The starting design was a 63-residue minibinder modelled against a B30.2/SPRY domain-containing protein from Clupeocephala. All effects described here came from structure prediction and may differ from real binding.

Target: MFLSTVDVTLDPDTAHPQLILSEDRKEVRCGDIWQHLPYNPTRFDTCVSVLGKEGFSSGRFYYEVQVKGKTSWTIGVVRESINRKGKIIVSPENGYRTLWLRNGEYKALSGPSVTLSPREKPQKVGVFVDYEEGQVSFYNVEAKSHIYSFTGYTFHKKLYPYFGPCLIDGGKNSAPLIITPVDH

Starting design: MRRIVKEEVVRVKDDAEYEEALRRAKAAMEEARRKYGPRAVRLGPASEPDGDSVIFRFRARVE

The predicted pose of the binder on its target:
């Protein structure tokens, strides 16, 4: 069908100080220690989040994120101009198009949120963006099934991949989010 | 064994609750810094979205 796959990597300059990124910038988890990092206007200073390095302003693109072993996460895309400091409300009005998992409950954060009931629990989530059509869609990669679509938008700014690994919950949520290669 | 001076986890729905939680976190971290020195404070505020609200957490502890 489509496919404009992209090599997504994490941008450490945007990462909350408790996040731990792998050397290849493909994996992120929340740690238990606040790192003393330089001030950066683009860095999340309270919400435990990080963005992808490359933004997109046209075309169609797709990437996959392994969520295996996690009990909580937030994944999707955001507009370039989102607030990075203090309290963050995740909604389309604030520039977020994301799915959310919290201890067995899936939601699309569509403000108000929509509870989802995927037939099979995803271990790897595919994220598809059609910039011109204003669409962000989510797929269960292994099940080859659609999860949710944000539609009917008109994008005007660059969109960046968004990764919220969530707090580690005493170790229960310590597995990383992993950006994986897309299969041929 | 490391000693945790203060740790709070709260669910906040609005800006007033968020600002109060942040104020308490800052006060606790300042008190820990004054009492045990600047190196005693190792954690700052951390939050994550939770439906229509935000889970807020902070931790201060003594090395």
């Amino acid at each position: 069908m489509f496919l404009s796959t992209v090599d997504v990597t994490l941008d450490p300059d945007t990462a909350h100080p408790q996040l731990i990124l792998s050397e290849d910038r493909k994996e992120v988890r929340c740690g238990d220690i606040w790192q003393h990092l330089p001030y950066n206007p683009t860095r999340f200073d309270t919400c435990v989040s990080v963005l992808g390095k490359e933004g997109f302003s046209s075309g169609r693109f797709y990437y996959e994120v392994q969520v295996k072993g996690k009990t909580s996460w937030t994944i999707g895309v955001v507009r370039e101009s989102i607030n990075r400091k203090g309290k963050i409300i995740v909604s389309p009005e604030n520039g977020y198009r994301t799915l959310w998992l919290r201890n067995g409950e899936y939601k699309a954060l569509s403000g108000p949120s929509v509870t989802l009931s995927p037939r099979e629990k995803p271990q790897k989530v595919g994220v598809f963006v059609d910039y011109e059509e204003g669409q962000v869609s989510f797929y269960n990669v292994e099940a080859k099934s659609h999860i949710y679509s944000f539609t009917g938008y008109t994008f005007h700014k660059k969109l960046y991949p968004y990764f919220g690994p969530c707090l580690i919950d005493g170790g229960k949520n310590s597995a990383p989010l992993i950006i994986t290669p897309v299969d041929h | 064994m490391r000693r945790i001076v203060k740790e709070e986890v709260v669910r906040v729905k609005d800006d007033a609750e968020y600002e109060e939680a942040l104020r308490r976190a800052k006060a606790a971290m300042e008190e820990a810094r004054r009492k045990y020195g600047p190196r005693a404070v190792r954690l700052g505020p951390a939050s994550e979205p939770d439906g229509d609200s935000v889970i807020f957490r902070f931790r201060a502890r003594v090395e």

The binder's third strand lay along the target's loops, with S47 hydrogen-bonded backbone to backbone with target T46 and V48. Binder E48 formed a salt bridge with target R102 and touched C166 and L167, while P49 rested on target V90. From the first helix, D15 paired with target K87 and Y18 lay against target T46 and K87. Binder R42, L43, P45 and R59 met the target around H16 and D32 to W34.

Round 1 combined L43→K and D50→E and was disfavored by the calculation, with no reliable placement of the binder. L43, in the second strand, had lain against target D32 and I33, whereas D50 only grazed target W100. Losing the nonpolar contact may have mattered, but the changes were not separated.

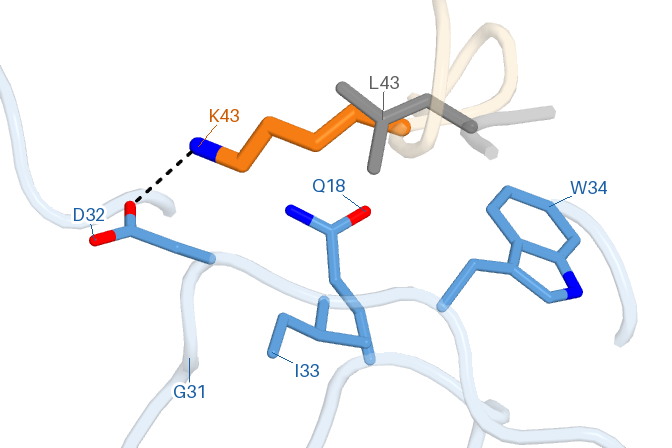
L43→K near target D32, I33 and W34, with the old side chain gray, the new one orange and target residues blue. Dashes in these pictures mark polar contacts in a single prediction; the discussion ignores those that don't recur across predictions.

In round 2, E48→Y with P49→I ranked lower and gave no dependable complex. Tyrosine could not reproduce the salt bridge to target R102, and isoleucine replaced a rigid ring seated on target V90. Either could have unsettled the third strand.

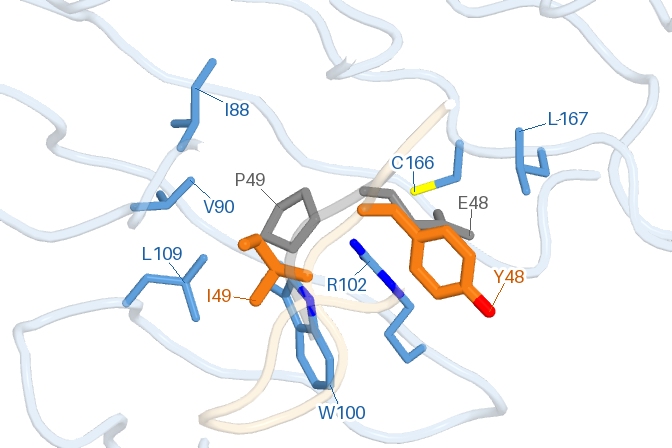
E48→Y and P49→I near target V90, R102, C166 and L167.

Round 3 paired L43→K with S47→K, which underperformed in silico. The binder's position became uncertain. Position 47 lay close to target K87, so an added positive charge may have been unwelcome, although L43→K could also have been responsible.

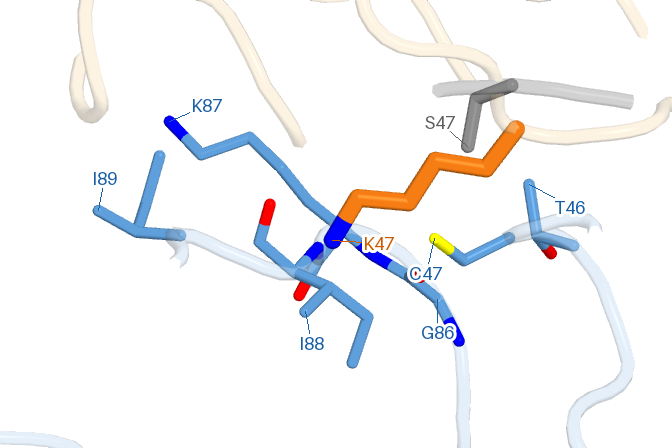
S47→K, laid onto the earlier pose, near target T46, C47 and K87.

S47→F, alone in round 4, was predicted to impair binding and left no trustworthy pose. Serine had bonded to target T46 and V48 through its backbone, and a rigid aromatic ring perhaps could not be accommodated with that pairing intact.

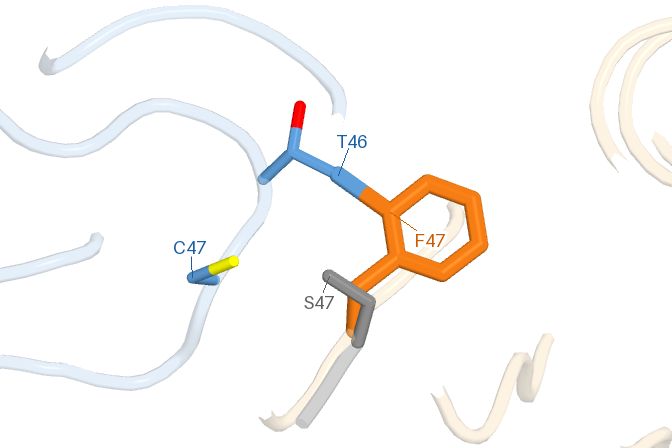
S47→F beside target T46 and C47.

Round 5 introduced Y18→E and S47→H, and the variant ranked lower, again without a settled pose. It removed the helix's aromatic contact with target T46 and K87 while placing another ring at position 47.

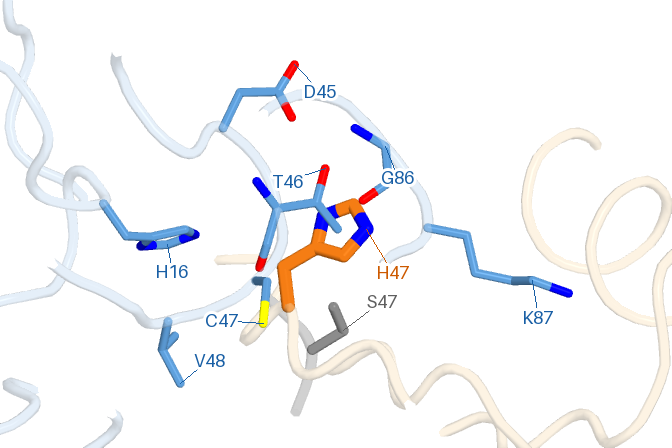
S47→H, laid onto the earlier pose, near target T46, V48 and K87.

D15→G with R57→K, in round 6, ranked about level with the starting design and was not kept. Glycine gave up the salt bridge to target K87, while K57, in the fourth strand, reached target L167. New interactions, including a salt bridge from D50 to target R102, may have offset the loss.

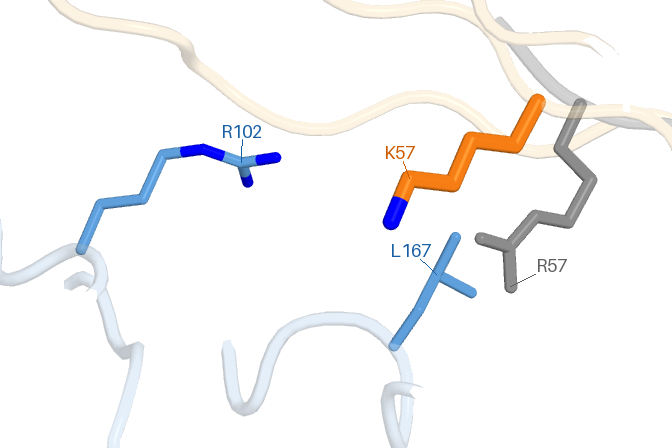
R57→K near target R102 and L167.

The calculation disfavored round 7, L43→F with S47→I. Both changes put larger nonpolar side chains at the interface, one by target D32 and I33 and the other by target T46. With no credible complex to inspect, the cause remained unclear.

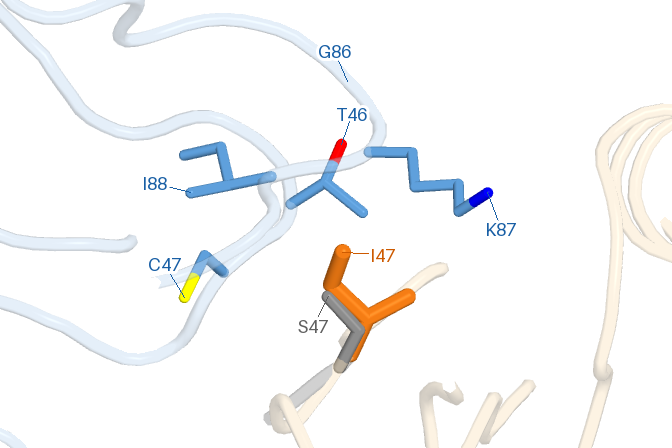
S47→I near target T46, C47, K87 and I88.

In round 8, L43→I with S47→Q was predicted to boost binding greatly and became the working design. I43 retained contact with target D32 but not I33. Q47 preserved the backbone pairing, nestled among target T46, C47, K87 and I88, and hydrogen-bonded to the backbone of target G86 and I88. Its flexible, neutral amide plausibly suited the exposed backbone of this loop, although neither change was tested alone.

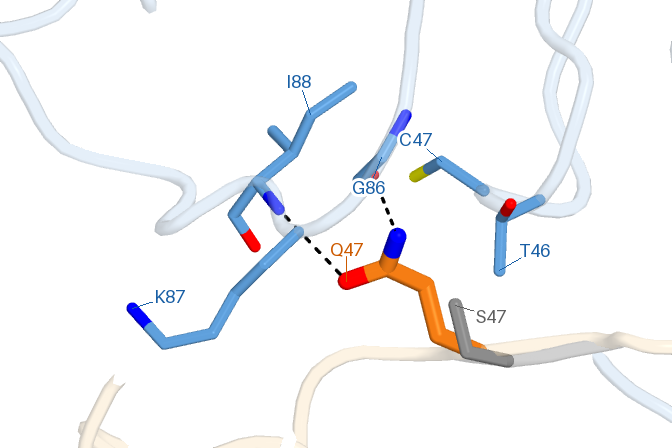
S47→Q among target T46, C47, G86, K87 and I88.

Round 9, R2→Q with P45→I, underperformed the working design in silico. Position 2 made only glancing contact before and after. In the loop at position 45, isoleucine kept the backbone hydrogen bond to target H16 but lost proline's contacts with target W34 and T46, suggesting that the ring fitted better.

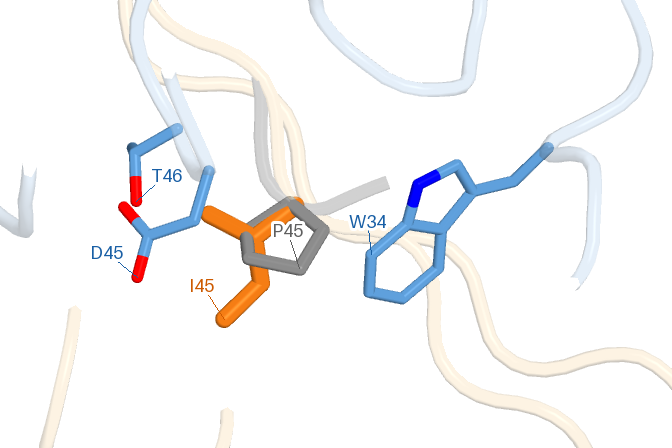
P45→I near target W34, D45 and T46.

G51→I and R61→K ranked far lower in round 10, and the binder could not be placed with confidence. G51 had skimmed target W100, K107 and L109 from a loop that may have needed glycine's small size or flexibility. R61 had engaged target D32 through a salt bridge and a hydrogen bond that lysine might not reproduce.

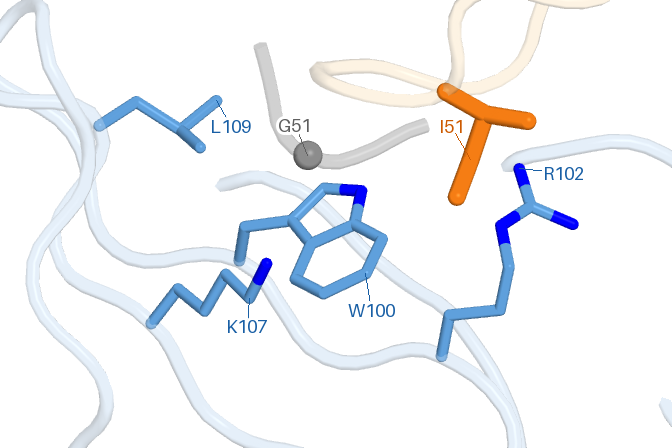
G51→I, laid onto the earlier pose, near target W100, K107 and L109.

Round 11 made the single change Y18→W, which was predicted to improve binding and was carried forward. Tyrosine's hydrogen bonds to target T46 and the K87 backbone disappeared, but tryptophan lay against target T46, G86 and K87, and Q47 gained a hydrogen bond to target T46. A broad ring surface seemed more useful here than the hydroxyl.

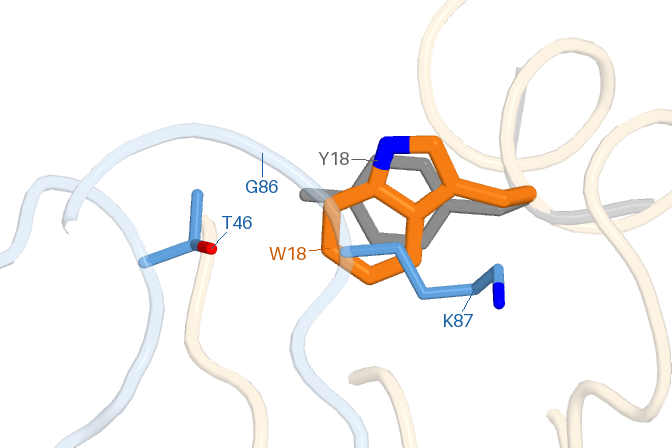
Y18→W against target T46, G86 and K87.

R42→L with A46→I, in round 12, was strongly disfavored by the calculation. Leucine lost arginine's contact with target W34. I46, in the third strand, added target W34 and V48 to alanine's contact with L167, yet backbone hydrogen bonds from G44 to target Q18 and from P45 to target H16 vanished. The added bulk may have displaced the adjoining loop.

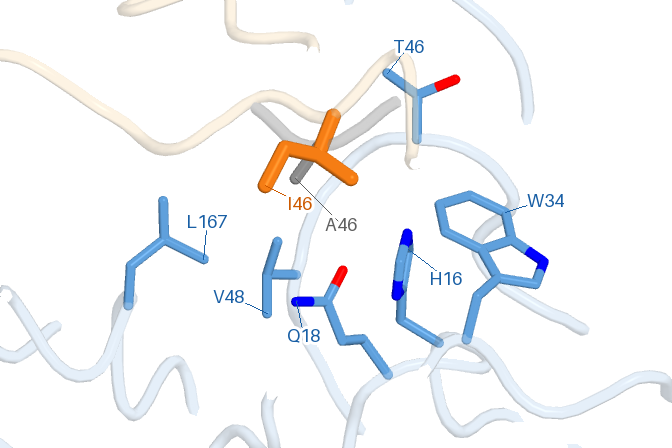
A46→I near target H16, Q18, W34, V48 and L167.

In round 13, V54→I with R57→N outperformed the working design in silico and replaced it. Valine had only brushed target I88 and I89, whereas the longer isoleucine reached K87 and I89 from the fourth strand. N57 maintained contact with target L167, and I43 gained target Q18. Closer nonpolar contact was a plausible explanation, though the changes were not separated.

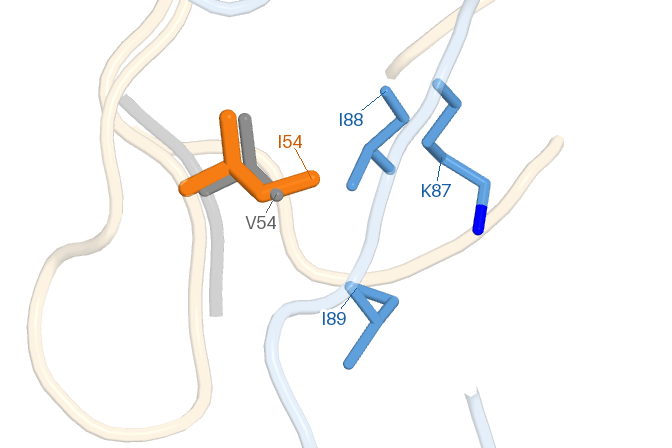
V54→I beside target K87, I88 and I89.

Round 14 combined W18→D and I43→Q and was predicted to diminish binding sharply. Aspartate made no lasting contact where tryptophan had covered the target, and D15 lost its salt bridge to target K87. Q43 exchanged target Q18 and D32 for W34, which R42 no longer touched. Both flanks of the interface thus appeared to loosen.

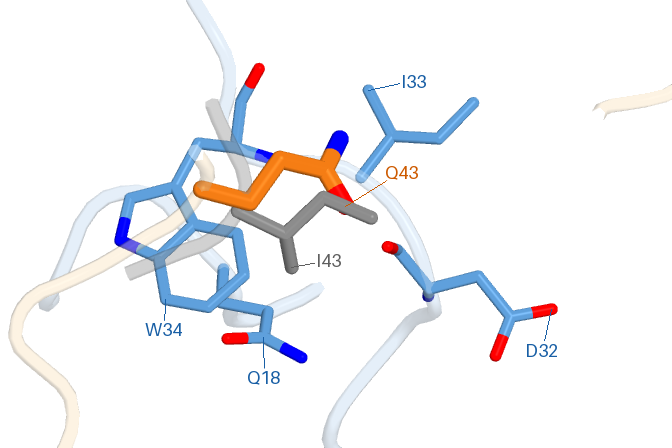
I43→Q near target Q18, D32, I33 and W34.

P45→V, alone in round 15, ranked lower. Valine retained the backbone bond to target H16 and the contact with T46, but lost target W34, as isoleucine had. This supported the inference that proline's ring suited W34 and helped shape the binder's loop.

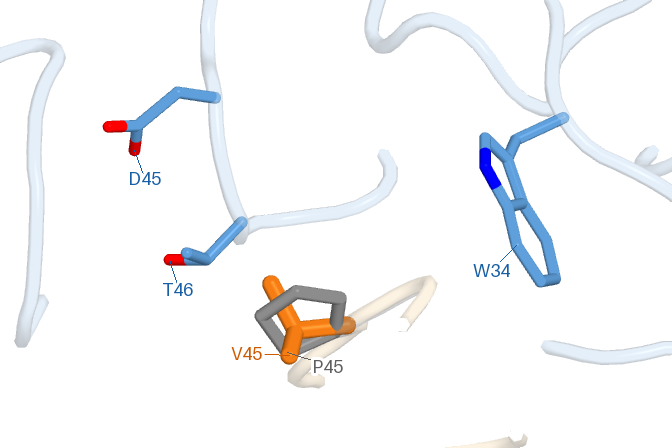
P45→V near target W34, D45 and T46.

In round 16, E48→K with I54→L underperformed by a wide margin in silico and yielded no reliable pose. Lysine reversed the charge facing target R102, probably turning attraction into repulsion. Leucine's different branching might also have disturbed the fit against target K87 and I89.

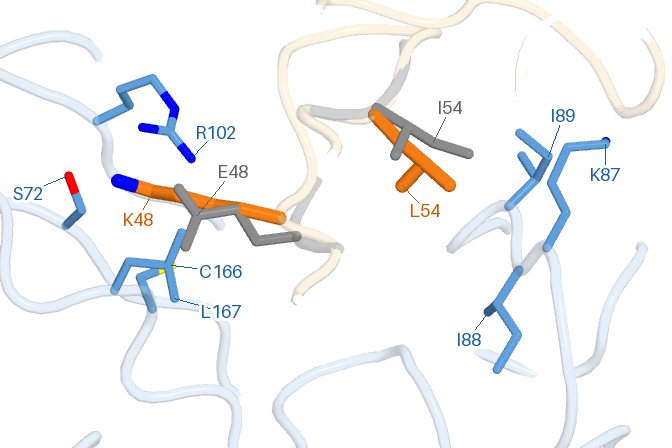
E48→K and I54→L, laid onto the earlier pose, near target K87, I89 and R102.

R59→Y, in round 17, was predicted to impair binding severely. Arginine, in the fourth strand, had by then only marginal contact with target Q18 and D32. Tyrosine gained a hydrogen bond to the target D32 backbone, but I43 lost both of those target residues. The ring may have crowded I43, or positive charge near target D32 may have been useful.

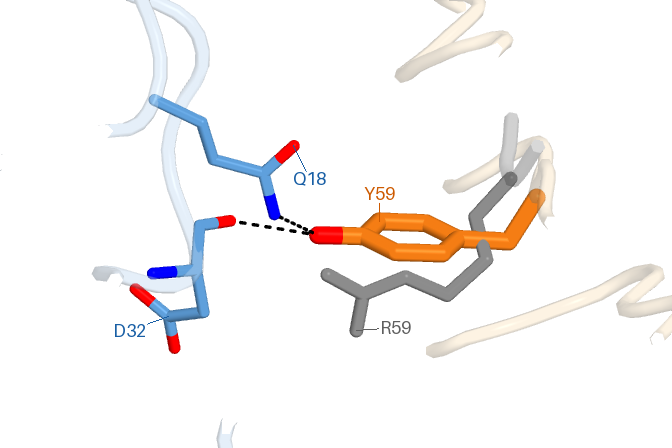
R59→Y near target Q18 and D32.

Round 18, Q47→I with D52→E, ranked far lower. E52 preserved aspartate's loop contacts with target P112 and S113. I47 retained the backbone pairing and the same neighbors, but could not hydrogen-bond to target G86 and I88. This pointed to the amide as important, although D52→E was not excluded as a cause.

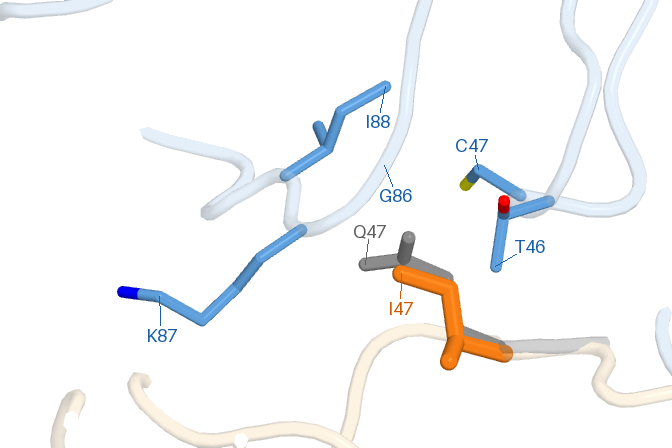
Q47→I among target T46, C47, G86, K87 and I88.

The best design overall was that of round 13, carrying Y18→W, L43→I, S47→Q, V54→I and R57→N. It ranked far higher than the start, with a confidently predicted interface.

Final design: MRRIVKEEVVRVKDDAEWEEALRRAKAAMEEARRKYGPRAVRIGPAQEPDGDSIIFNFRARVE

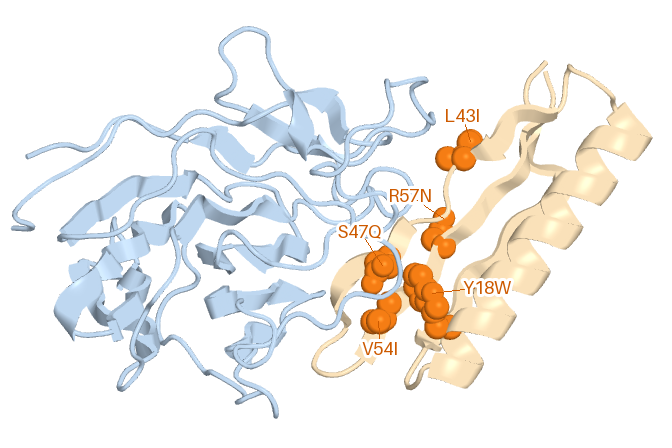
The final complex, with the target pale blue, the binder pale orange and side chains differing from the start as orange spheres.

For this target, the predictions favored an interface centered on the binder's third strand. Glutamine at 47 paired with the backbone of target T46 and V48 while its amide reached target G86 and I88. Acidic residues at 48 and 50 faced target R102, and proline at 49 rested on target V90, W100 and L109. Around the target's K87 loop, the favored arrangement had tryptophan at 18 and isoleucine at 54, with aspartate at 15 providing a salt bridge that appeared dispensable early on. On the other flank, arginine at 42 and proline at 45 met target W34, and isoleucine at 43 met target Q18 and D32.

The clearest changes to avoid, each disfavored alone, were phenylalanine at 47, valine at 45 and tyrosine at 59. Paired changes also argued, less directly, against lysine, histidine or isoleucine at 47, loss of the acid at 48, an acid at 18, and added bulk at 46 or 51. New contacts were generally not favored when they came at the expense of established ones nearby.